A binder at this site has to cover a helical surface where nonpolar side chains lie among small hydroxyl-bearing residues and charges of both signs. Burying the nonpolar groups is generally rewarding, but each polar group covered along with them gives up water and needs something in return. The target was a syntaxin N-terminal domain-containing protein from Pentapetalae, and the binder was a 93-residue minibinder that faced it mainly with helices 3 and 4. However reasonable they look, the structures and binding effects described here were computed, and none was measured.

Target sequence: MNDLFSNSFKRNQAQFGDVEAGQETMNLDKFFEDVENVKDDMKGVETFYKKLQDSNEECKTVHNAKKVKELRAKMDADVGQVLKRVKIIKQKLEALEKANANSRNVPGCGPGSSTDRTRSSVVSGLGKKLKDLMDSFQSLRARMNDED

Starting binder sequence: SKAQEEAIEEFEEIIEELEDFLENGAKVKKLKKTLRKLEKVAKRALRNKGKLSKKMKEVLFKLQDLSIQILQKYDGVNKEAKKVLKLIVALFS

Computed backbone of the complex, before any changes:
């Protein structure tokens, strides 16, 4: 009953655009904007990871105690940057999970819907990407310590 | 319908391209071209939307899954992947 009534109003308002499809599309606009933000943050982590890789390789050829100390200080700072940014990404992923939970209460967006499948799969994939990046980072840290 | 059958054939070609990209990698330019082709076919299907056949639902489901994987694996295609995913959601609505 309510779905038929809602479809009637949607049809009348959809001359400018499908109101219900438009609302669902607008909700996904915010979701994808937030996803892009997280992907940008992950790219920032990758940048610091590469700096650490480069610094670790440089340590293998530098034998001056002063330069080694300077390089170690830079590497410590870059590690700090990675950890700080990972914490922010984790917080944003938690916010996306909460937004996904709220979306499931919207008619047509419940569990198993096309919208829910999109939201859930994207956030799950971002989580896996972060885990893989952290695994790579921890492996690098282990190698950095072994070089001593 | 004949319109759905034509769209299904185009969708199946796109599925093969996306599967290849995920398996073997692809340059961003080629990914964008394929995603824009998918957008074009999806927009046409949405304009002619009737009751979706079982086969159409199957190819749309697969396109959704592949488009999500492309979005996750590749940077630089967020805009195109977003447009495609929004159209696929609209087709299921």
């Amino acid at each position: 009953m309510n779905d038929l009534f809602s479809n009637s109003f949607k049809r009348n308002q959809a001359q400018f655009g499908d109101v219900e499809a438009g609302q669902e599309t607008m909700n996904l606009d915010k979701f994808f904007e937030d996803v892009e933000n997280v992907k940008d943050d992950m790219k920032g982590v990758e940048t610091f990871y590469k700096k650490l890789q480069d610094s670790n390789e440089e340590c293998k050829t530098v034998h001056n105690a002063k330069k080694v100390k300077e390089l170690r200080a830079k590497m410590d700072a870059d590690v700090g940057q990675v950890l700080k940014r990972v914490k922010i990404i984790k917080q944003k992923l938690e916010a996306l999970e909460k937004a996904n939970a709220n979306s499931r209460n919207v008619p047509g967006c419940g569990p198993g819907s096309s919208t829910d499948r999109t939201r859930s799969s994207v956030v799950s994939g971002l989580g896996k990407k972060l885990k893989d990046l952290m695994d790579s980072f921890q492996s690098l840290r282990a190698r950095m310590n072994d070089e001593d | 319908s004949k319109a759905q059958e034509e769209a299904i054939e185009e969708f199946e070609e796109i599925i093969e391209e996306l599967e290849d990209f995920l398996e073997n990698g692809a340059k961003v330019k080629k990914l964008k071209k394929t995603l824009r082709k998918l957008e074009k076919v999806a927009k046409r299907a949405l304009r002619n939307k009737g009751k979706l056949s079982k086969k159409m639902k199957e190819v749309l489901f697969k396109l959704q899954d592949l488009s999500i994987q492309i979005l996750q694996k590749y940077d630089g295609v967020n805009k195109e992947a977003k447009k495609v995913l929004k159209l696929i959601v609209a087709l299921f609505s």

Each round made one mutation in the baseline, meaning the best design up to that point, and was ranked against it.

In round 1, I68Y came out far behind in the prediction. Ile68, on binder helix 3, had rested against the target's Thr118, Ser121 and Val122. The tyrosine variant could not be placed reliably, so its contacts are unknown, but a long aromatic side chain may have been too bulky for this spot.

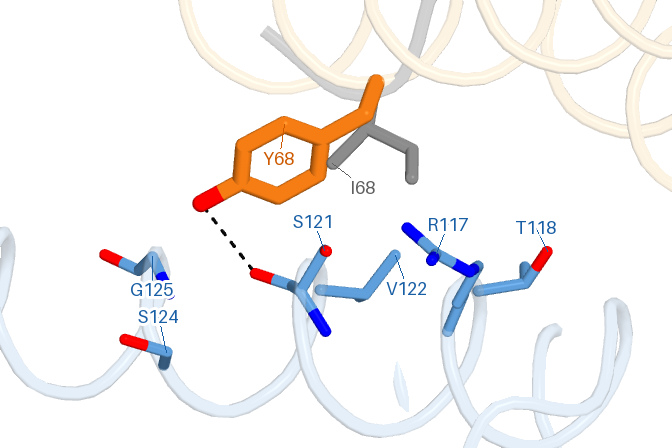
I68Y is shown with the old side chain in gray, the new one in orange, and target residues including Thr118, Ser121 and Val122 in blue. Dashes in these pictures mark polar contacts in a single prediction; the text follows the consensus of the predictions, so the two can differ.

Round 2 tried N78D, which was inferior by the score. On helix 4, Asn78 had hydrogen-bonded to target Lys39. Aspartate made a salt bridge to that lysine but also brought a negative charge close to target Glu36. Although binder Lys82 gained a salt bridge to Glu36, contacts from binder Leu71, Tyr74 and Lys86 were lost. Repulsion and these losses probably outweighed the new ion pairs.

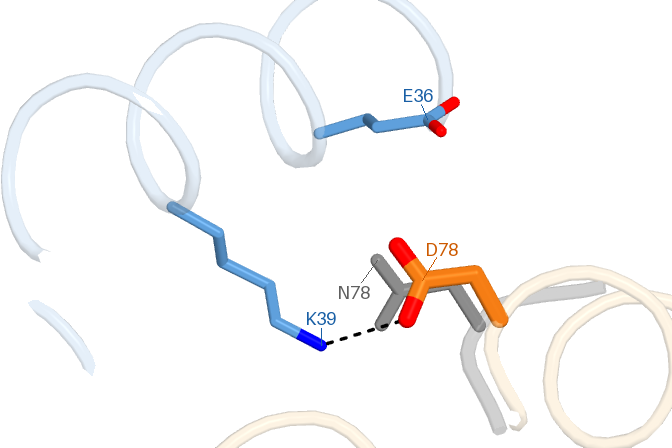
N78D is shown beside target Glu36 and Lys39.

S93K, in round 3, left the score about level. Ser93, at the binder's C terminus, had only grazed target Glu24, whereas lysine lay against it and formed a salt bridge. An ion pair at a chain end may gain little over hydration of the separate charges. The serine was retained.

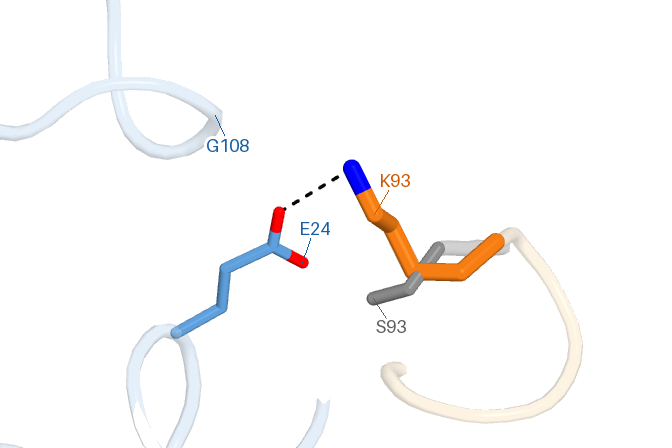
S93K appears with target Glu24 and Gly108.

In round 4, F61M was neither favored nor disfavored by the calculation. Phe61 on helix 3 had leaned on target Arg117, and methionine did the same, although binder Leu71 lost touch with target Val122. Either nonpolar side chain seemed able to cover the arginine, and the baseline kept phenylalanine.

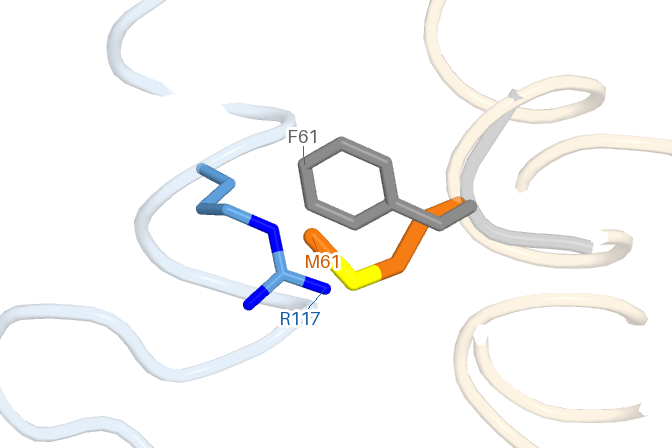
F61M is drawn next to target Arg117.

Round 5 tested Q72E, and predicted binding was essentially unchanged. Gln72 on helix 3 had hydrogen-bonded to the backbone of target Val122 and touched Gly125 and Leu126. Glutamate, which lacks the amide donor, kept only the contact with Gly125. This suggested that the hydrogen bond was worth little overall. The mutation was not adopted.

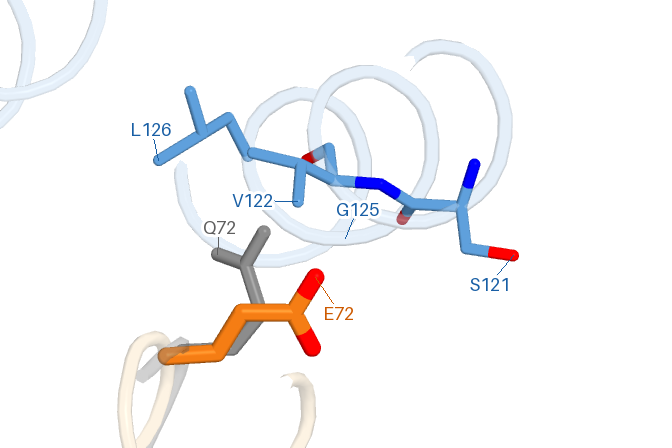
Q72E is shown with target Ser121, Val122, Gly125 and Leu126.

L71I, in round 6, was predicted to diminish binding. From helix 3, Leu71 had reached both Phe32 and Val122 of the target while its backbone hydrogen-bonded to target Lys39. Isoleucine kept the Phe32 and Lys39 contacts but missed Val122, and binder Lys86 came away from target Leu28. Since the two side chains are isomers, the likely cause was shape, with isoleucine branching closer to the backbone.

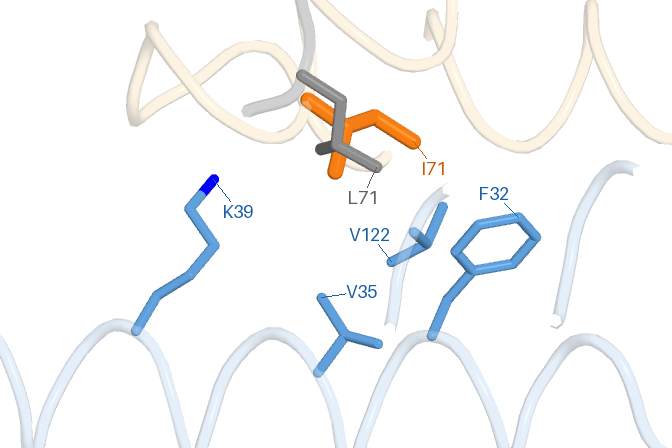
L71I appears among target Phe32, Val35, Lys39 and Val122.

In round 7, the calculation disfavored Q64H. Gln64 on helix 3 had formed hydrogen bonds with the target's Ser114, Arg117 and Thr118, including one to the Ser114 backbone. The histidine variant gave no trustworthy bound arrangement. A rigid ring may have been unable to reproduce the bonding geometry of the flexible amide.

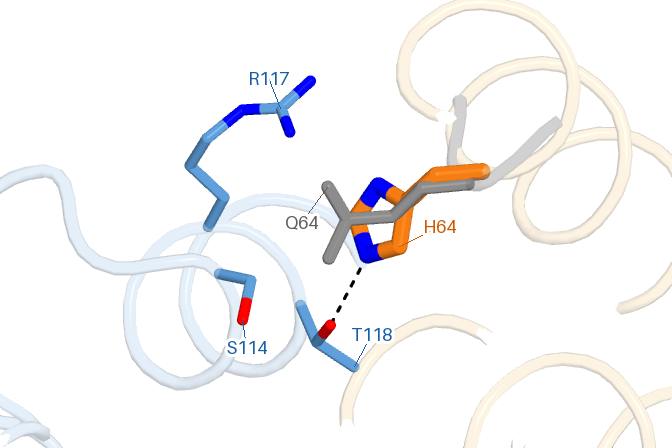
Q64H is drawn with target Ser114, Arg117 and Thr118.

Round 8 introduced K82F, which came out far ahead in the prediction. Lys82 on helix 4 had touched only target Phe32, while phenylalanine spread across Phe32, Val35 and Glu36. Binder Lys86 also gained contact with Phe32, though binder Leu71 lost it and Gln72 gave up its bond to the target's Val122 backbone. Better burial of the nonpolar patch around Phe32 and Val35 plausibly explained the gain. The K82F variant became the baseline.

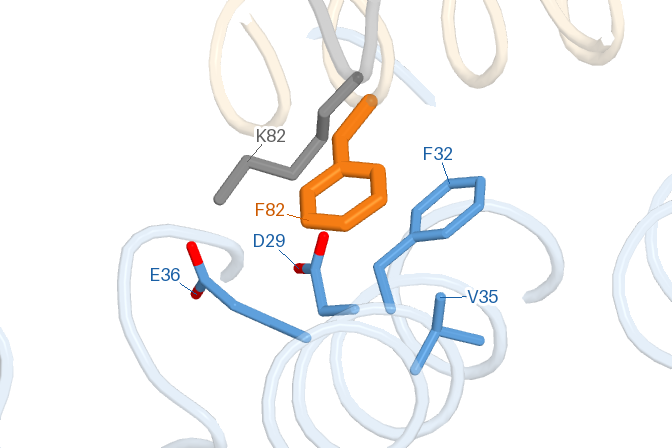
K82F is shown with target Asp29, Phe32, Val35 and Glu36.

I68W, in round 9, was far inferior by the score. In this baseline, Ile68 sat against target Ser121 and Val122. Tryptophan touched only Ser121, and binder Gln72 lost a hydrogen bond to that residue's backbone. Taken with the tyrosine result, this implied that the helices approached too closely here to accommodate a large ring.

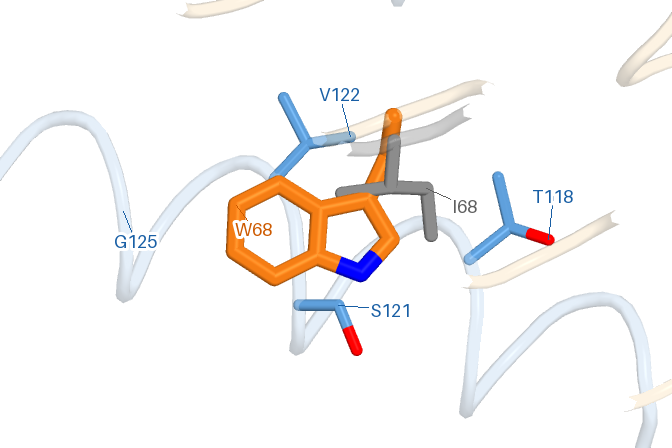
I68W appears with target Thr118, Ser121, Val122 and Gly125.

In round 10, K86L was predicted to diminish binding sharply. Lys86 on helix 4 had stretched along the target's Thr25, Leu28 and Phe32 and formed a salt bridge with Asp29. With leucine, the binder shifted, and the residue met target Ser114, Thr115 and Thr118 instead. Binder Gln72, Asn78 and Phe82 also lost contacts. Lysine's long hydrocarbon stem and charged tip may together have held the binder in register.

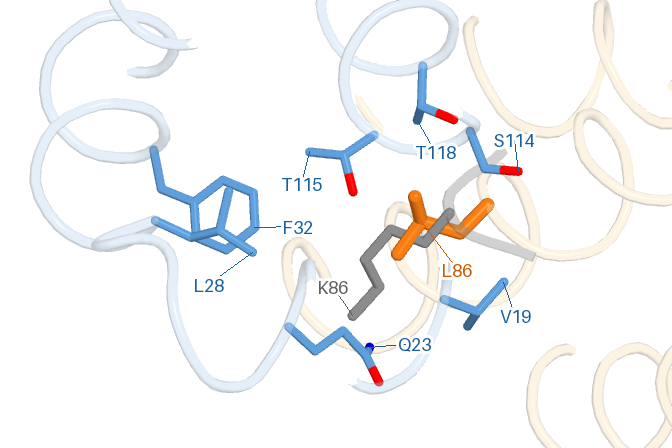
K86L is drawn with target residues including Leu28, Phe32, Ser114, Thr115 and Thr118.

Round 11 tested L85Y, which the calculation strongly disfavored. Leu85 on helix 4 had rested on target Phe32. No dependable model of the tyrosine complex emerged, so crowding by the ring or burial of its hydroxyl remained conjecture.

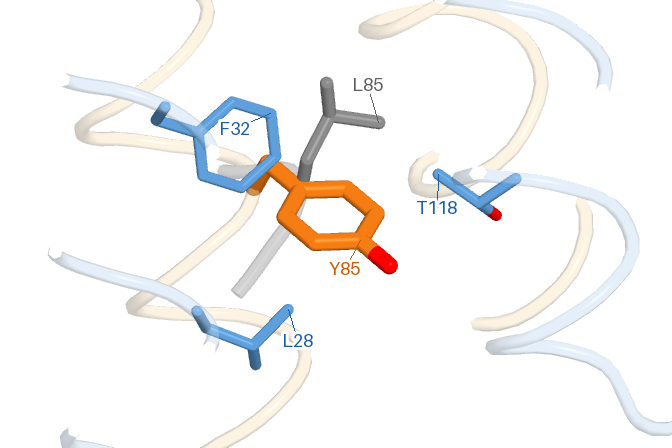
L85Y is shown near target Leu28, Phe32 and Thr118.

F82D, in round 12, came out behind in the prediction. Where the binder's phenylalanine had covered target Phe32, Val35 and Glu36, aspartate reached only Phe32, as lysine had. Both charged residues thus ranked below the aromatic ring, consistent with a preference for broad nonpolar cover. Phe82 stayed in the baseline.

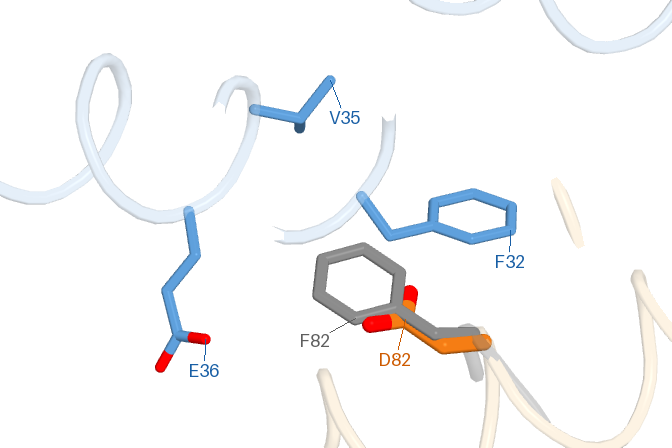
F82D appears beside target Phe32, Val35 and Glu36.

In round 13, Q64F was inferior by the score. Phenylalanine lay against target Thr118 and Ser121 but could not replace glutamine's hydrogen bonds to Ser114, Arg117 and Thr118. Along helix 3, binder Phe61, Ile68 and Gln72 also lost contacts. As with histidine, a ring seemed a poor substitute for the amide in this polar cluster.

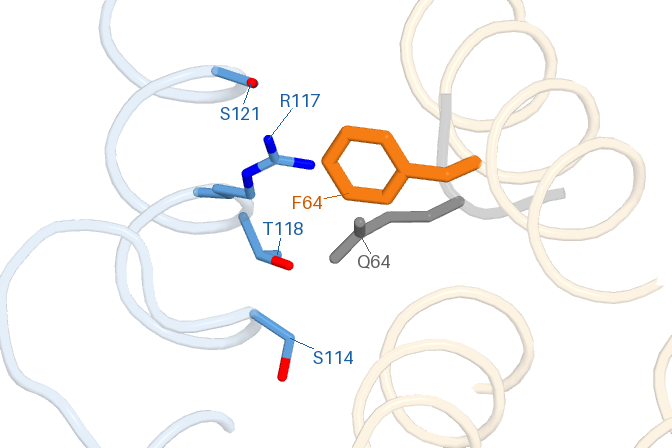
Q64F is drawn with target Ser114, Arg117, Thr118 and Ser121.

Round 14 tried F92Q, which was predicted to boost binding. Near the end of helix 4, Phe92 had simply rested against target Ser114. Glutamine preserved that contact and added a hydrogen bond to the serine, while binder Gln64 lost its bond to the serine side chain. Binder Gln72 moved its hydrogen bond from the backbone of target Ser121 to that of Val122 and touched Leu126. An amide probably suited the hydroxyl of Ser114 better than a nonpolar ring did. The baseline became K82F+F92Q.

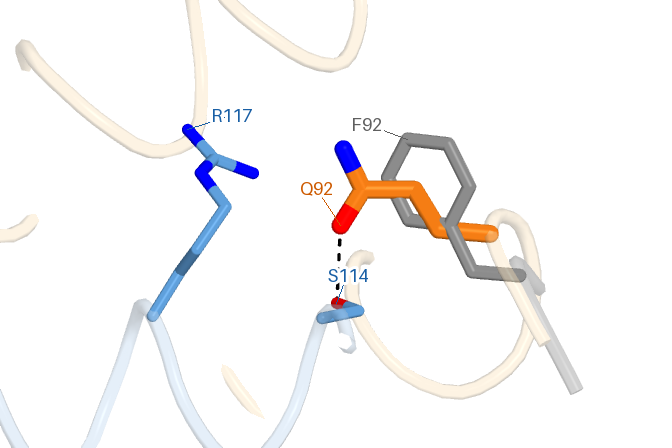
F92Q is shown next to target Ser114 and Arg117.

L71Y, in round 15, fell far behind in the prediction. Leu71 had contacted target Val122, whereas tyrosine lay against Phe32, Val35, Glu36 and Lys39 and hydrogen-bonded to Glu36. Its backbone bond to Lys39 survived. However, binder Gln72, Tyr74 and Lys86 lost their respective contacts with target Leu126, Lys39 and Phe32. The added contacts alone would not suggest so poor a result. The ring may have crowded a patch already occupied by binder Phe82, and, like isoleucine, it left Val122.

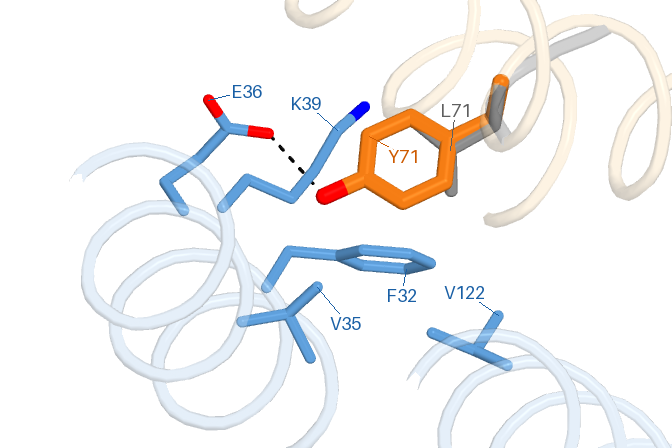
L71Y is shown with the old binder superimposed on the new pose, among target Phe32, Val35, Glu36, Lys39 and Val122.

In round 16, Q72I was superior by the score. Isoleucine gave up glutamine's hydrogen bond to the target's Val122 backbone and its contact with Leu126. It sat against Gly125 and Lys129, with a hydrogen bond from its own backbone to that lysine. Binder Ile68 regained target Thr118, while binder Asp75 lost its salt bridge to target Lys39. Since glutamate had made little difference, the benefit plausibly came from nonpolar cover over the glycine and the lysine stem. The mutation was kept.

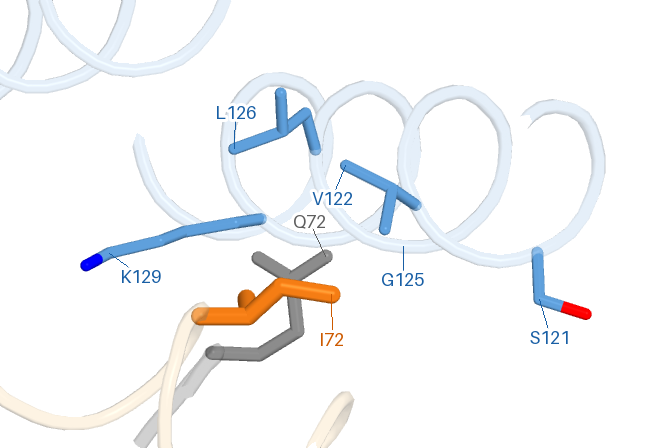
Q72I appears with target Ser121, Val122, Gly125, Leu126 and Lys129.

The best design of the series was K82F+F92Q+Q72I. It came out far ahead of the starting binder in the prediction, and its interface was modelled with confidence.

Final binder sequence: SKAQEEAIEEFEEIIEELEDFLENGAKVKKLKKTLRKLEKVAKRALRNKGKLSKKMKEVLFKLQDLSIQILIKYDGVNKEAFKVLKLIVALQS

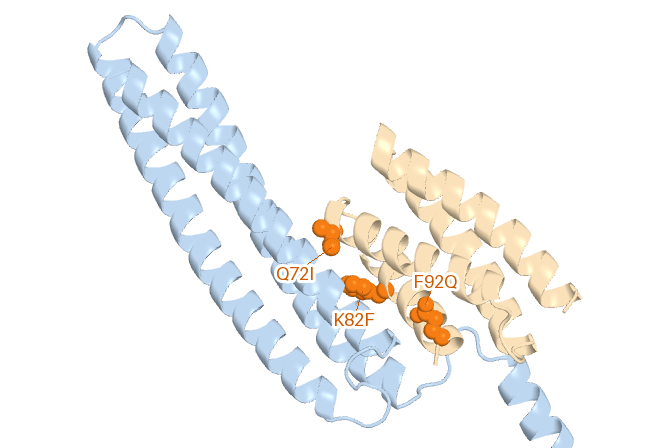
The whole final complex is shown with the target in pale blue, the binder in pale orange, and the side chains changed by K82F+F92Q+Q72I as orange spheres.

Overall, the predictions favored a binder that matched each part of the site in both polarity and size. On helix 4, this meant phenylalanine at 82 over target Phe32 and Val35, leucine at 85 beside it, and lysine at 86 reaching target Asp29. On helix 3, they favored aliphatic side chains: isoleucine at 68 against target Thr118, Ser121 and Val122, leucine at 71, and isoleucine at 72 over target Gly125 and Lys129. Leu71 retained only its backbone bond in the final model, so the preference for it may reflect fit more than direct packing. Around target Ser114, Arg117 and Thr118, glutamines at binder positions 64 and 92 supplied the hydrogen bonds, and neutral Asn78 bonded to the oppositely charged Glu36 and Lys39 of the target.

The calculation was indifferent to methionine at binder position 61 and to an added salt bridge at 93. It disfavored the rings tried at 64, acidic residues at 78 and 82 near target Glu36, and isoleucine at 71. The changes it penalized most were large aromatic side chains at 68, 71 and 85, and the replacement of Lys86 with leucine.